Mutating a nanobody against a Parcubacteria PIN domain protein

The starting design is a 114-residue nanobody (VHH): QVQLVESGGGLVQAGGSLRLSCAASGSIFPLSIEGWYRQAPGKQRELVAAIGPLGRIRYADSVKGRFTLSRDNAKNTVYLQMNSLKPEDTAVYYCNVFQDKDYWGQGTQVTVSS

Its target is a PIN domain-containing protein from the Parcubacteria group: MSYLLDSNILIDFLNGHKETYAWVADQRKAGSILKISFVSRIEVLSLSELKDSQIKQIEDFLNTFDMNPFVSLDILGTAAALRRKKLLTLGDATIAATAIVGRMTLVTNDKKMLKVAKELVPVLSV

Structure prediction before any mutation:
Amino acid sequence: MSYLLDSNILIDFLNGHKETYAWVADQRKAGSILKISFVSRIEVLSLSELKDSQIKQIEDFLNTFDMNPFVSLDILGTAAALRRKKLLTLGDATIAATAIVGRMTLVTNDKKMLKVAKELVPVLSV
Amino acid sequence: QVQLVESGGGLVQAGGSLRLSCAASGSIFPLSIEGWYRQAPGKQRELVAAIGPLGRIRYADSVKGRFTLSRDNAKNTVYLQMNSLKPEDTAVYYCNVFQDKDYWGQGTQVTVSS
């Protein structure tokens, strides 16, 4: 199974949300492919509570997920179409478009993202 | 394997204080969740306080303002400072580490008399 993790999943893991933590661990044991968008890397590393001493450890954590550093024109076009509907922020639209174009299951605990994205791509909350 | 050893429990009068310690050893993940649970006779084990990978601490509502969780990374030890103790705080207190699964200590008895 190929999963794209929304930023809130990564943040919940790092905040010690036990159910999210366990889900990530279980998927790694099962050999599932866990991917993130570059948007999520930026959002996690932008957390204002991060201390300089934590950055290396958080980068190492993020590097354990698959992330394509290049964004295809299909992803950009899909994100733009989602933005025209005015239901998602630019970051959320980019993450959703990445899941749609990549035919991945989008994993998110954000109710707004679940509601909007379920019409377009498989969605999962944890 | 993770091994957890609790200490610091005992008998104390209501309004008193105790400090629990949990020394951890073994293969502890850098981004584990650590904390304390308690179990009173005839009740389910319940969360008291936990510290997440980024250091955010969560408390059960029943102990907020009275209990303080802290960690000494150099000693691999987690502390629970319990102030303003009440008879309803009487329980066996268990240290917990969650990473690939739950790891538990053997527990330390805390008894708060009126």
């Amino acid at each position: 199974m190929s999963y794209l993790l929304d930023s809130n999943i990564l943040i919940d893991f790092l905040n010690g949300h036990k159910e999210t933590y366990a889900w990530v661990a279980d998927q790694r044991k099962a050999g599932s492919i866990l991917k993130i968008s570059f948007v999520s890397r930026i959002e996690v590393l932008s957390l204002s509570e991060l201390k300089d001493s934590q950055i290396k450890q958080i980068e190492d954590f993020l590097n354990t997920f698959d992330m394509n550093p290049f964004v295809s024109l299909d992803i950009l076009g899909t994100a733009a179409a989602l933005r025209r509907k005015k239901l998602l922020t630019l970051g959320d639209a980019t993450i959703a478009a990445t899941a749609i174009v990549g035919r991945m299951t989008l994993v998110t605990n954000d109710k707004k993202m679940l509601k909007v994205a379920k019409e377009l791509v498989p969605v999962l909350s944890v | 394997q993770v091994q957890l050893v609790e200490s610091g429990g005992g008998l104390v009068q209501a309004g008193g204080s105790l400090r629990l310690s949990c020394a951890a050893s073994g293969s502890i993940f850098p981004l584990s969740i650590e904390g304390w649970y308690r179990q009173a006779p005839g009740k389910q084990r319940e969360l008291v306080a936990a510290i997440g990978p980024l250091g955010r601490i969560r408390y059960a509502d029943s102990v907020k303002g009275r209990f303080t969780l802290s960690r000494d990374n150099a000693k691999n030890t987690v502390y629970l400072q319990m102030n303003s103790l009440k008879p309803e705080d009487t329980a066996v207190y268990y240290c917990n580490v969650f990473q690939d699964k739950d790891y538990w200590g053997q527990g330390t008895q805390v008894t708060v008399s009126s």

All structures and effects here are model predictions, untested by experiment. Numbering is sequential along each chain, not an antibody scheme, and mutations are always in the binder.

The nanobody sits on a mostly helical surface. In CDR1, Leu31 lies against target Phe13, Gln57 and Phe61, while Ile33 covers target Gly16 and Tyr21. In CDR2, Pro53 and Leu54 meet target Leu14. In CDR3, Phe98 rests on target Lys18, Tyr21 and Ala22, and Asp102 forms a salt bridge with that lysine. Each mutant is compared with the parent, meaning the best design so far.

1. R58K replaces a CDR2 arginine that hydrogen-bonds to the backbone of target Gly16. Predicted binding improves, and this mutant becomes the parent. Lys58 has no lasting target contact, but binder Arg56 gains a hydrogen bond to target Asn15, so the benefit may be indirect.

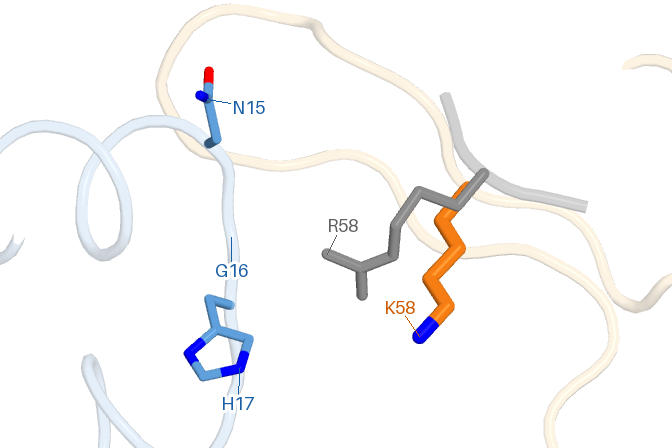
R58K near target Asn15, Gly16 and His17, with the old side chain gray, the new one orange and target residues blue. Only one of the repeated predictions is pictured each time, with dashes for its possible hydrogen bonds; the text counts only contacts that most of the models share.

2. L31I+S32A+R56K+F98Y spans all three CDRs. Leu31 contacts target Tyr21, Gln57 and Phe61, Ser32 grazes target Tyr21, Arg56 engages target Asn15 and Glu49, and Phe98 covers target Lys18, Tyr21 and Ala22. The mutant is predicted to stick far worse than the parent and is dropped. It has no reliable pose. Isoleucine's branching near the backbone may fit poorly, but no mutation is isolated.

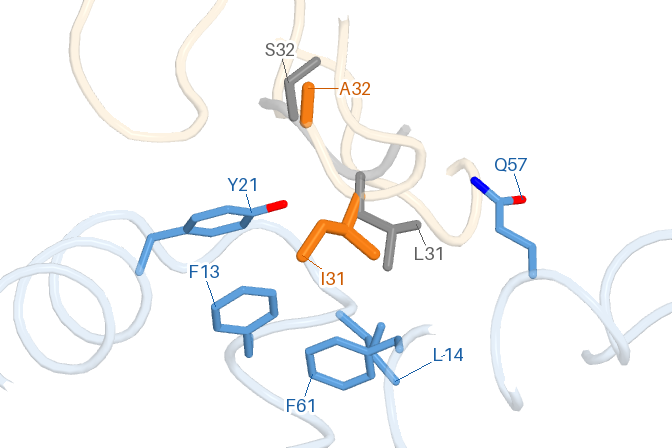
L31I and S32A near target Phe13, Tyr21, Gln57 and Phe61.

3. P53A removes the CDR2 proline ring resting on target Leu14. The modelled grip loosens greatly, so the parent stays. No dependable pose emerges. Proline restricts the backbone and may help shape the loop in this parent.

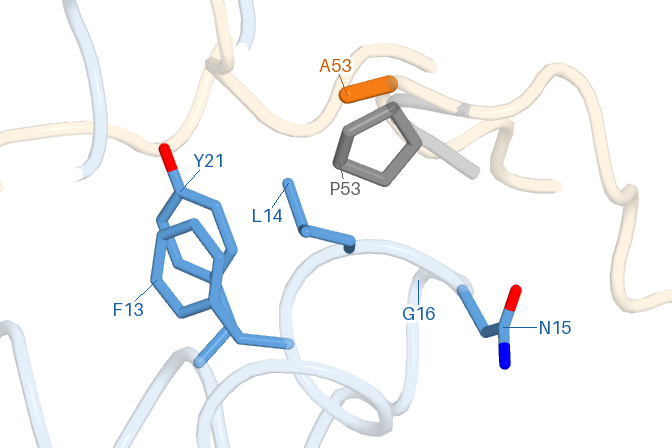
P53A beside target Phe13, Leu14 and Asn15.

4. F98Y+D100G+K101E reworks CDR3. Phe98 lies on target Lys18, Tyr21 and Ala22, Asp100 brushes target Lys29, and Lys101 has no regular partner. Predicted binding is better than the parent's, and all three are kept. Tyr98 preserves the ring's contacts, Gly100's backbone hydrogen-bonds to target Lys29, and Glu101 grazes that lysine, while binder Pro30 loses a backbone hydrogen bond to target Gln57. A better approach to the lysine may contribute, but the credit cannot be divided.

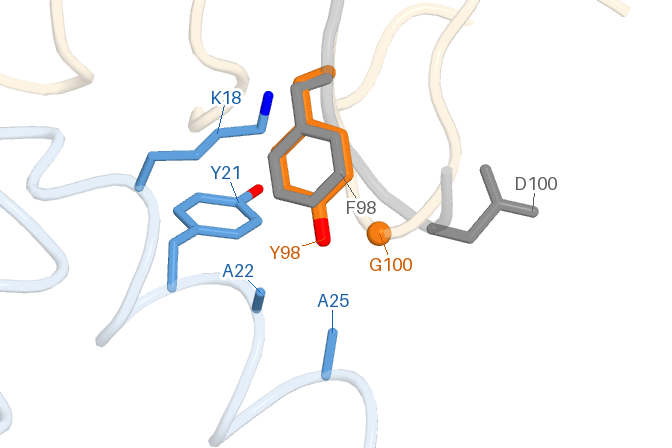
F98Y and D100G beside target Lys18, Tyr21, Ala22 and Ala25.

5. L31Q+D102M changes the leucine against target Gln57 and Phe61 and the aspartate paired with target Lys18. Judged against the parent, the pair confers greatly diminished predicted binding and is discarded. The mutant cannot be placed confidently. Polarity beside an aromatic ring, removal of the salt bridge, or both could be responsible.

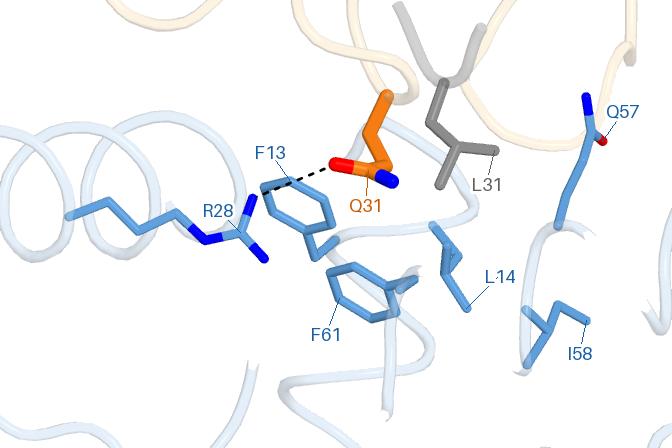
L31Q among target Phe13, Gln57, Ile58 and Phe61.

6. L31E+G52M+P53R+L54R alters Leu31, beside target Phe61, and three CDR2 residues. Gly52 skims target Leu14, Asn15 and Gly16, and Pro53 touches target Leu14. Leu54 nestles against target Leu14, Leu50 and Ile58, with a backbone-to-backbone hydrogen bond to the first. The set is predicted to be strongly affinity-reducing and is dropped. No clear pose results, plausibly because three charges land on largely nonpolar surface.

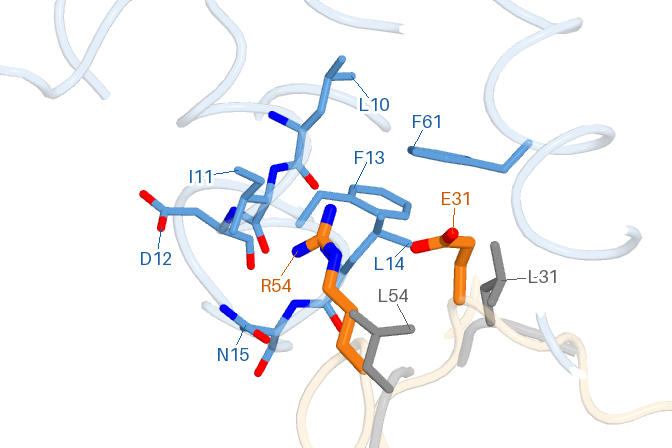
L54R and L31E laid onto the parent's pose near target Phe13, Leu14 and Phe61.

7. G52D+P53L+L54F+G100R changes the same CDR2 trio around target Leu14, plus the glycine bonded to target Lys29. Computed binding deteriorates sharply, and the parent stands. With no trustworthy pose, crowding by three larger CDR2 side chains is only an inference.

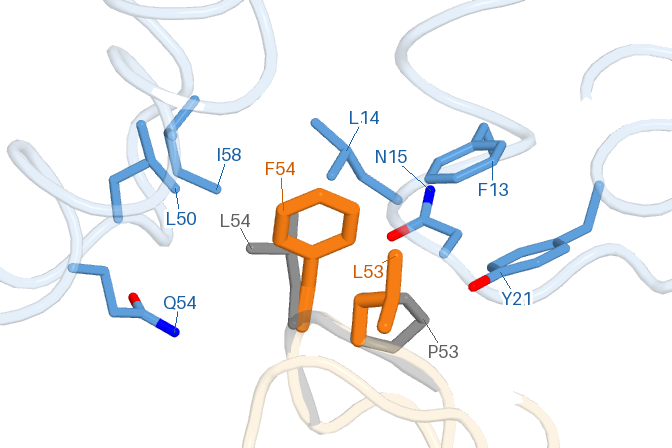
L54F and P53L laid onto the parent's pose near target Leu14, Leu50 and Ile58.

8. F29M+L54F+G100E+D102Y replaces Phe29, which grazes target Tyr21, Leu54 on target Leu14, and the CDR3 partners of target Lys29 and Lys18. This binder is expected to stick far worse than the parent and is set aside. Its placement is uncertain. Tyrosine cannot preserve the salt bridge, and phenylalanine may overfill Leu54's site.

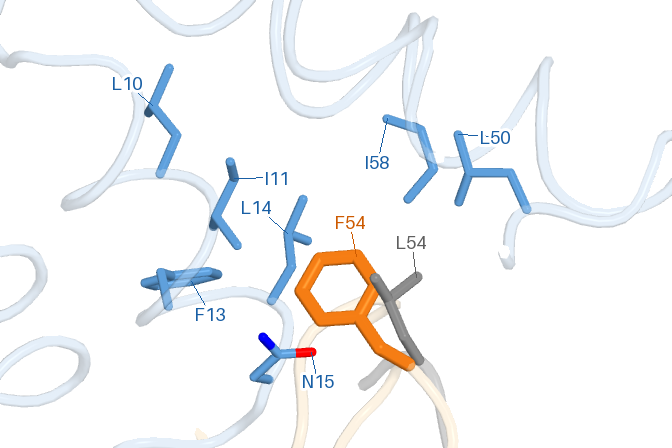
L54F laid onto the parent's pose beside target Leu14, Leu50 and Ile58.

9. I33V+G52L+L54V shortens Ile33, on target Gly16 and Tyr21, and changes two residues bordering target Leu14. The predicted grip loosens drastically, so nothing is kept. There is no convincing pose. The valines may fall short of their partners, while Leu52 may lack room.

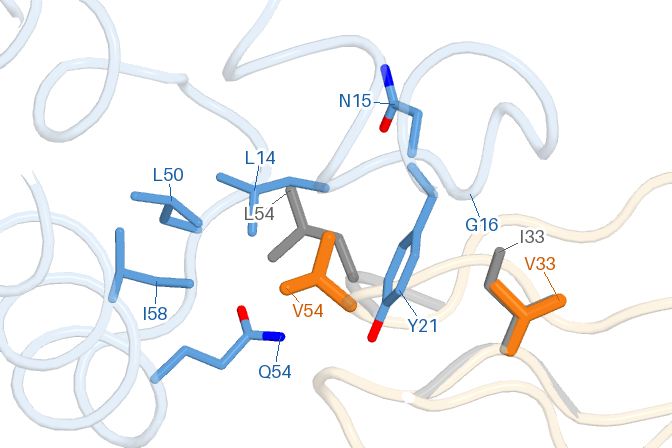
L54V and I33V laid onto the parent's pose near target Leu14, Gly16, Tyr21 and Ile58.

10. P53I+L54F swaps two residues resting on target Leu14 for other hydrophobic ones. Modelled binding is far worse than the parent's, and the pair is dropped. No reliable pose emerges, suggesting that this patch needs a particular shape as well as nonpolar chemistry.

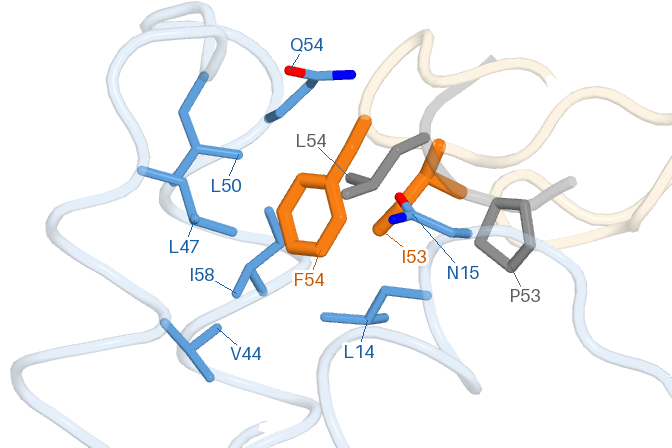
L54F and P53I near target Leu14, Leu47, Leu50 and Ile58.

11. L31M+R56K changes the leucine on target Gln57 and Phe61 and the arginine lying against target Asn15. Judged against the parent, the pair confers improved predicted binding and is carried forward. Both new residues keep those contacts, and position 31 retains its backbone hydrogen bond to target Tyr21. Flexible methionine may fit more comfortably, but the contacts do not explain the gain.

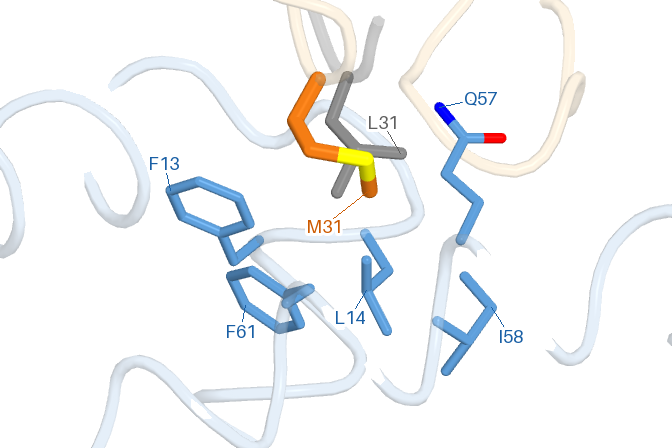
L31M among target Phe13, Gln57, Ile58 and Phe61.

12. F29Y+S32F+G52S+Q99F enlarges three residues that graze target Tyr21, along with the glycine skimming target Leu14, Asn15 and Gly16. The set is computed to be strongly affinity-reducing and is discarded. Tyr29 gains target Phe13 and Thr64 as partners, Ser52 engages target Leu14 and Asn15, and Phe99 settles on target Tyr21. However, binder Leu54 loses target Leu50, Gln54 and Ile58, which may outweigh the additions.

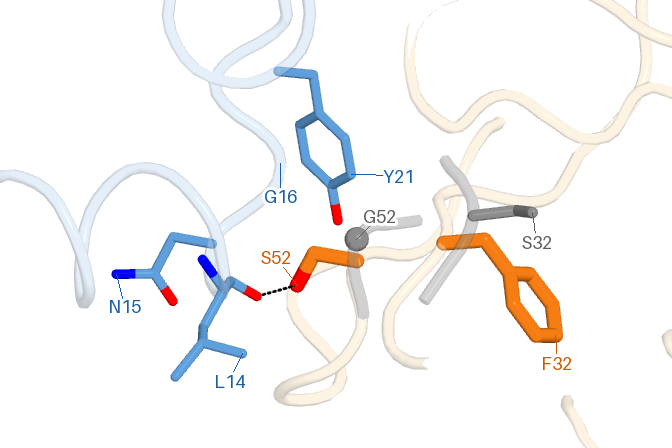
G52S and S32F near target Leu14, Asn15, Gly16 and Tyr21.

13. I28V+M31Y changes Ile28, which has no lasting target contact, and Met31, on target Gln57 and Phe61. Predicted binding deteriorates severely, so the parent stays. Tyr31 keeps those partners and adds target Phe13, while binder Leu54 loses target Leu50. The rigid ring may shift the neighbouring loop, though the contacts hardly explain so large a drop.

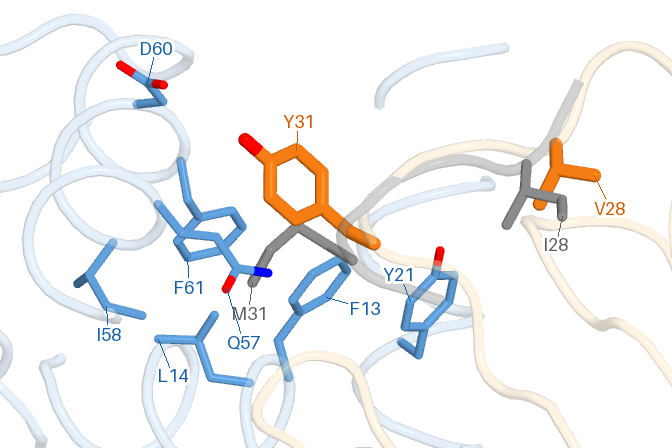
M31Y and I28V with target Phe13, Gln57 and Phe61.

14. F29S+S32A+E34R+P53A changes two CDR1 residues grazing target Tyr21, Glu34 with no regular target partner, and the proline on target Leu14. The mutant is predicted to stick better than the parent and replaces it. Ala53 still touches target Leu14, and its backbone now hydrogen-bonds to that residue and target Gln54. The other three gain no contacts. Binder Pro30 and Met31 pick up target Gln57 and Phe13 respectively, while Met31 and Leu54 each lose a backbone hydrogen bond. P53A alone fares badly in mutant 3, so its effect apparently depends on the surrounding sequence.

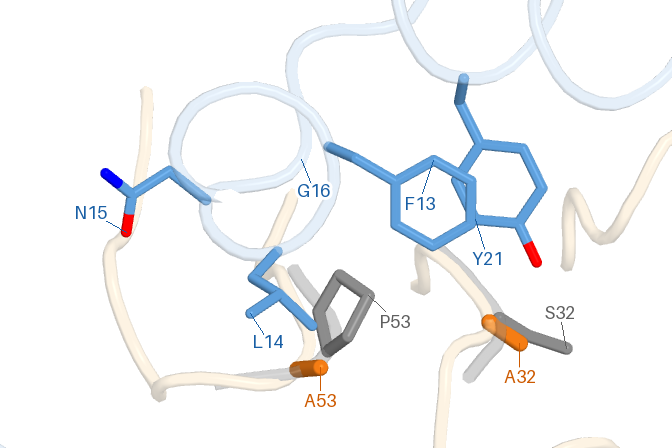
P53A and S32A near target Phe13, Leu14 and Tyr21.

15. G52L+L54V+G100D replaces Gly52, close to target Leu14, Leu54, on target Leu14 and Ile58, and Gly100, now brushing target Tyr21, Ala25 and Lys29. The computed grip loosens greatly, and the parent remains. No dependable pose appears. Mutant 9 shares both CDR2 mutations, making them the likelier cause.

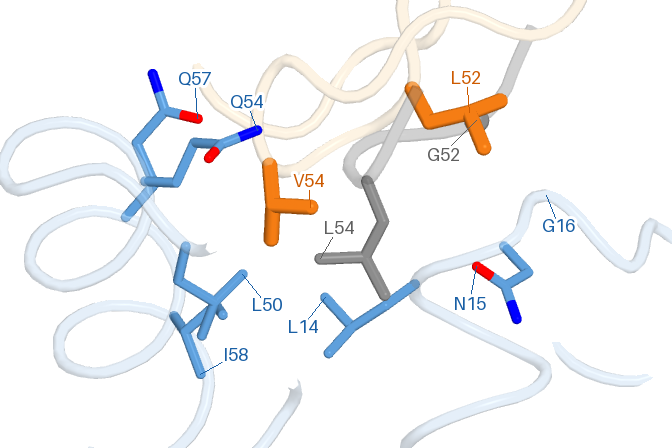
L54V and G52L near target Leu14, Asn15, Leu50 and Ile58.

16. S29G+G52I+L54F removes a side chain grazing target Tyr21 and enlarges two neighbours of target Leu14. Predicted binding is far worse than the parent's, and the set is dropped. The pose is unresolved, but crowding in CDR2 is again plausible.

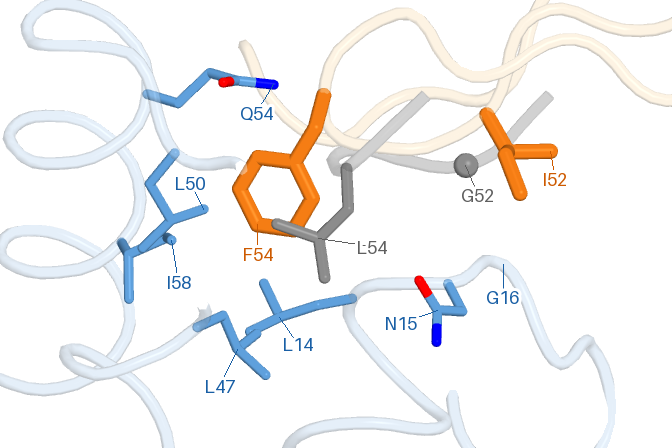
L54F and G52I near target Leu14, Gly16, Leu50 and Ile58.

17. I33W replaces the CDR1 isoleucine against target Gly16, Lys18 and Tyr21. Judged against the parent, it confers much weaker predicted binding and is not kept. The mutant has no reliable placement, probably because tryptophan is too bulky for this spot.

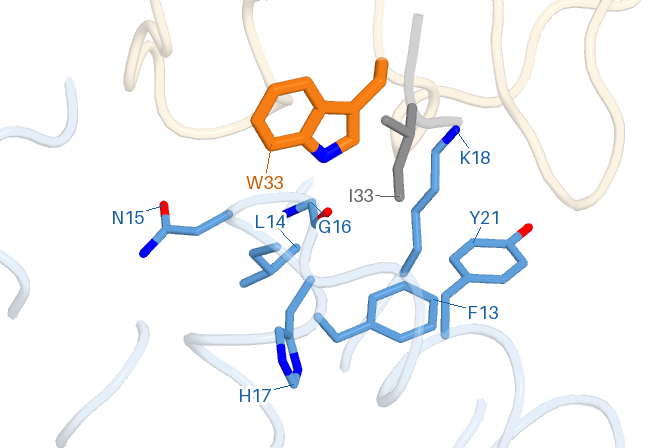
I33W beside target Gly16, Lys18 and Tyr21.

The best design is mutant 14, carrying F29S+L31M+S32A+E34R+P53A+R56K+R58K+F98Y+D100G+K101E. It is predicted to bind far better than the starting design, with a confidently modelled interface.

Final sequence: QVQLVESGGGLVQAGGSLRLSCAASGSISPMAIRGWYRQAPGKQRELVAAIGALGKIKYADSVKGRFTLSRDNAKNTVYLQMNSLKPEDTAVYYCNVYQGEDYWGQGTQVTVSS

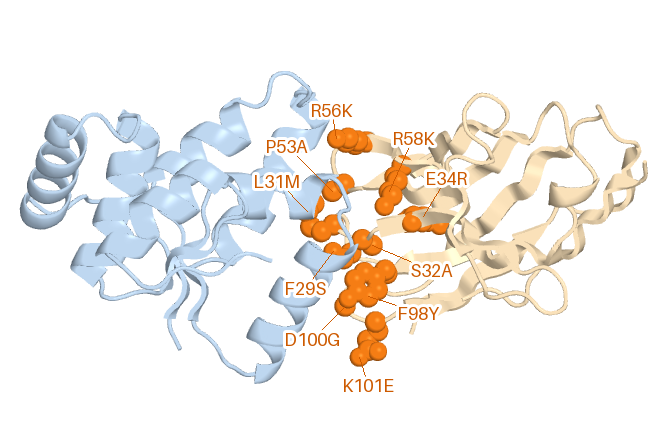
The final complex, with the target pale blue, the binder pale orange and side chains that differ from the start as orange spheres.

Against this target, the predictions favor moderately sized nonpolar side chains at the centre of the interface. In CDR1, that means methionine at 31, against target Phe13, Gln57, Ile58 and Phe61, and isoleucine at 33, over target Gly16, Lys18 and Tyr21. In CDR2, they favor Gly52, Leu54 and, in the final sequence context, Ala53, with the backbones of 53 and 54 hydrogen-bonded to target Leu14. In CDR3, the best designs keep an aromatic ring at 98 and Asp102 opposite target Lys18.

The predictions disfavor tryptophan at 33. They also disfavor every combination that enlarges Gly52, replaces Leu54 or Asp102, adds bulk at 53, or puts isoleucine, glutamine, glutamate or tyrosine at 31, although none of those changes is tried alone. Extra contacts appear to be a poor trade if they unseat Leu54.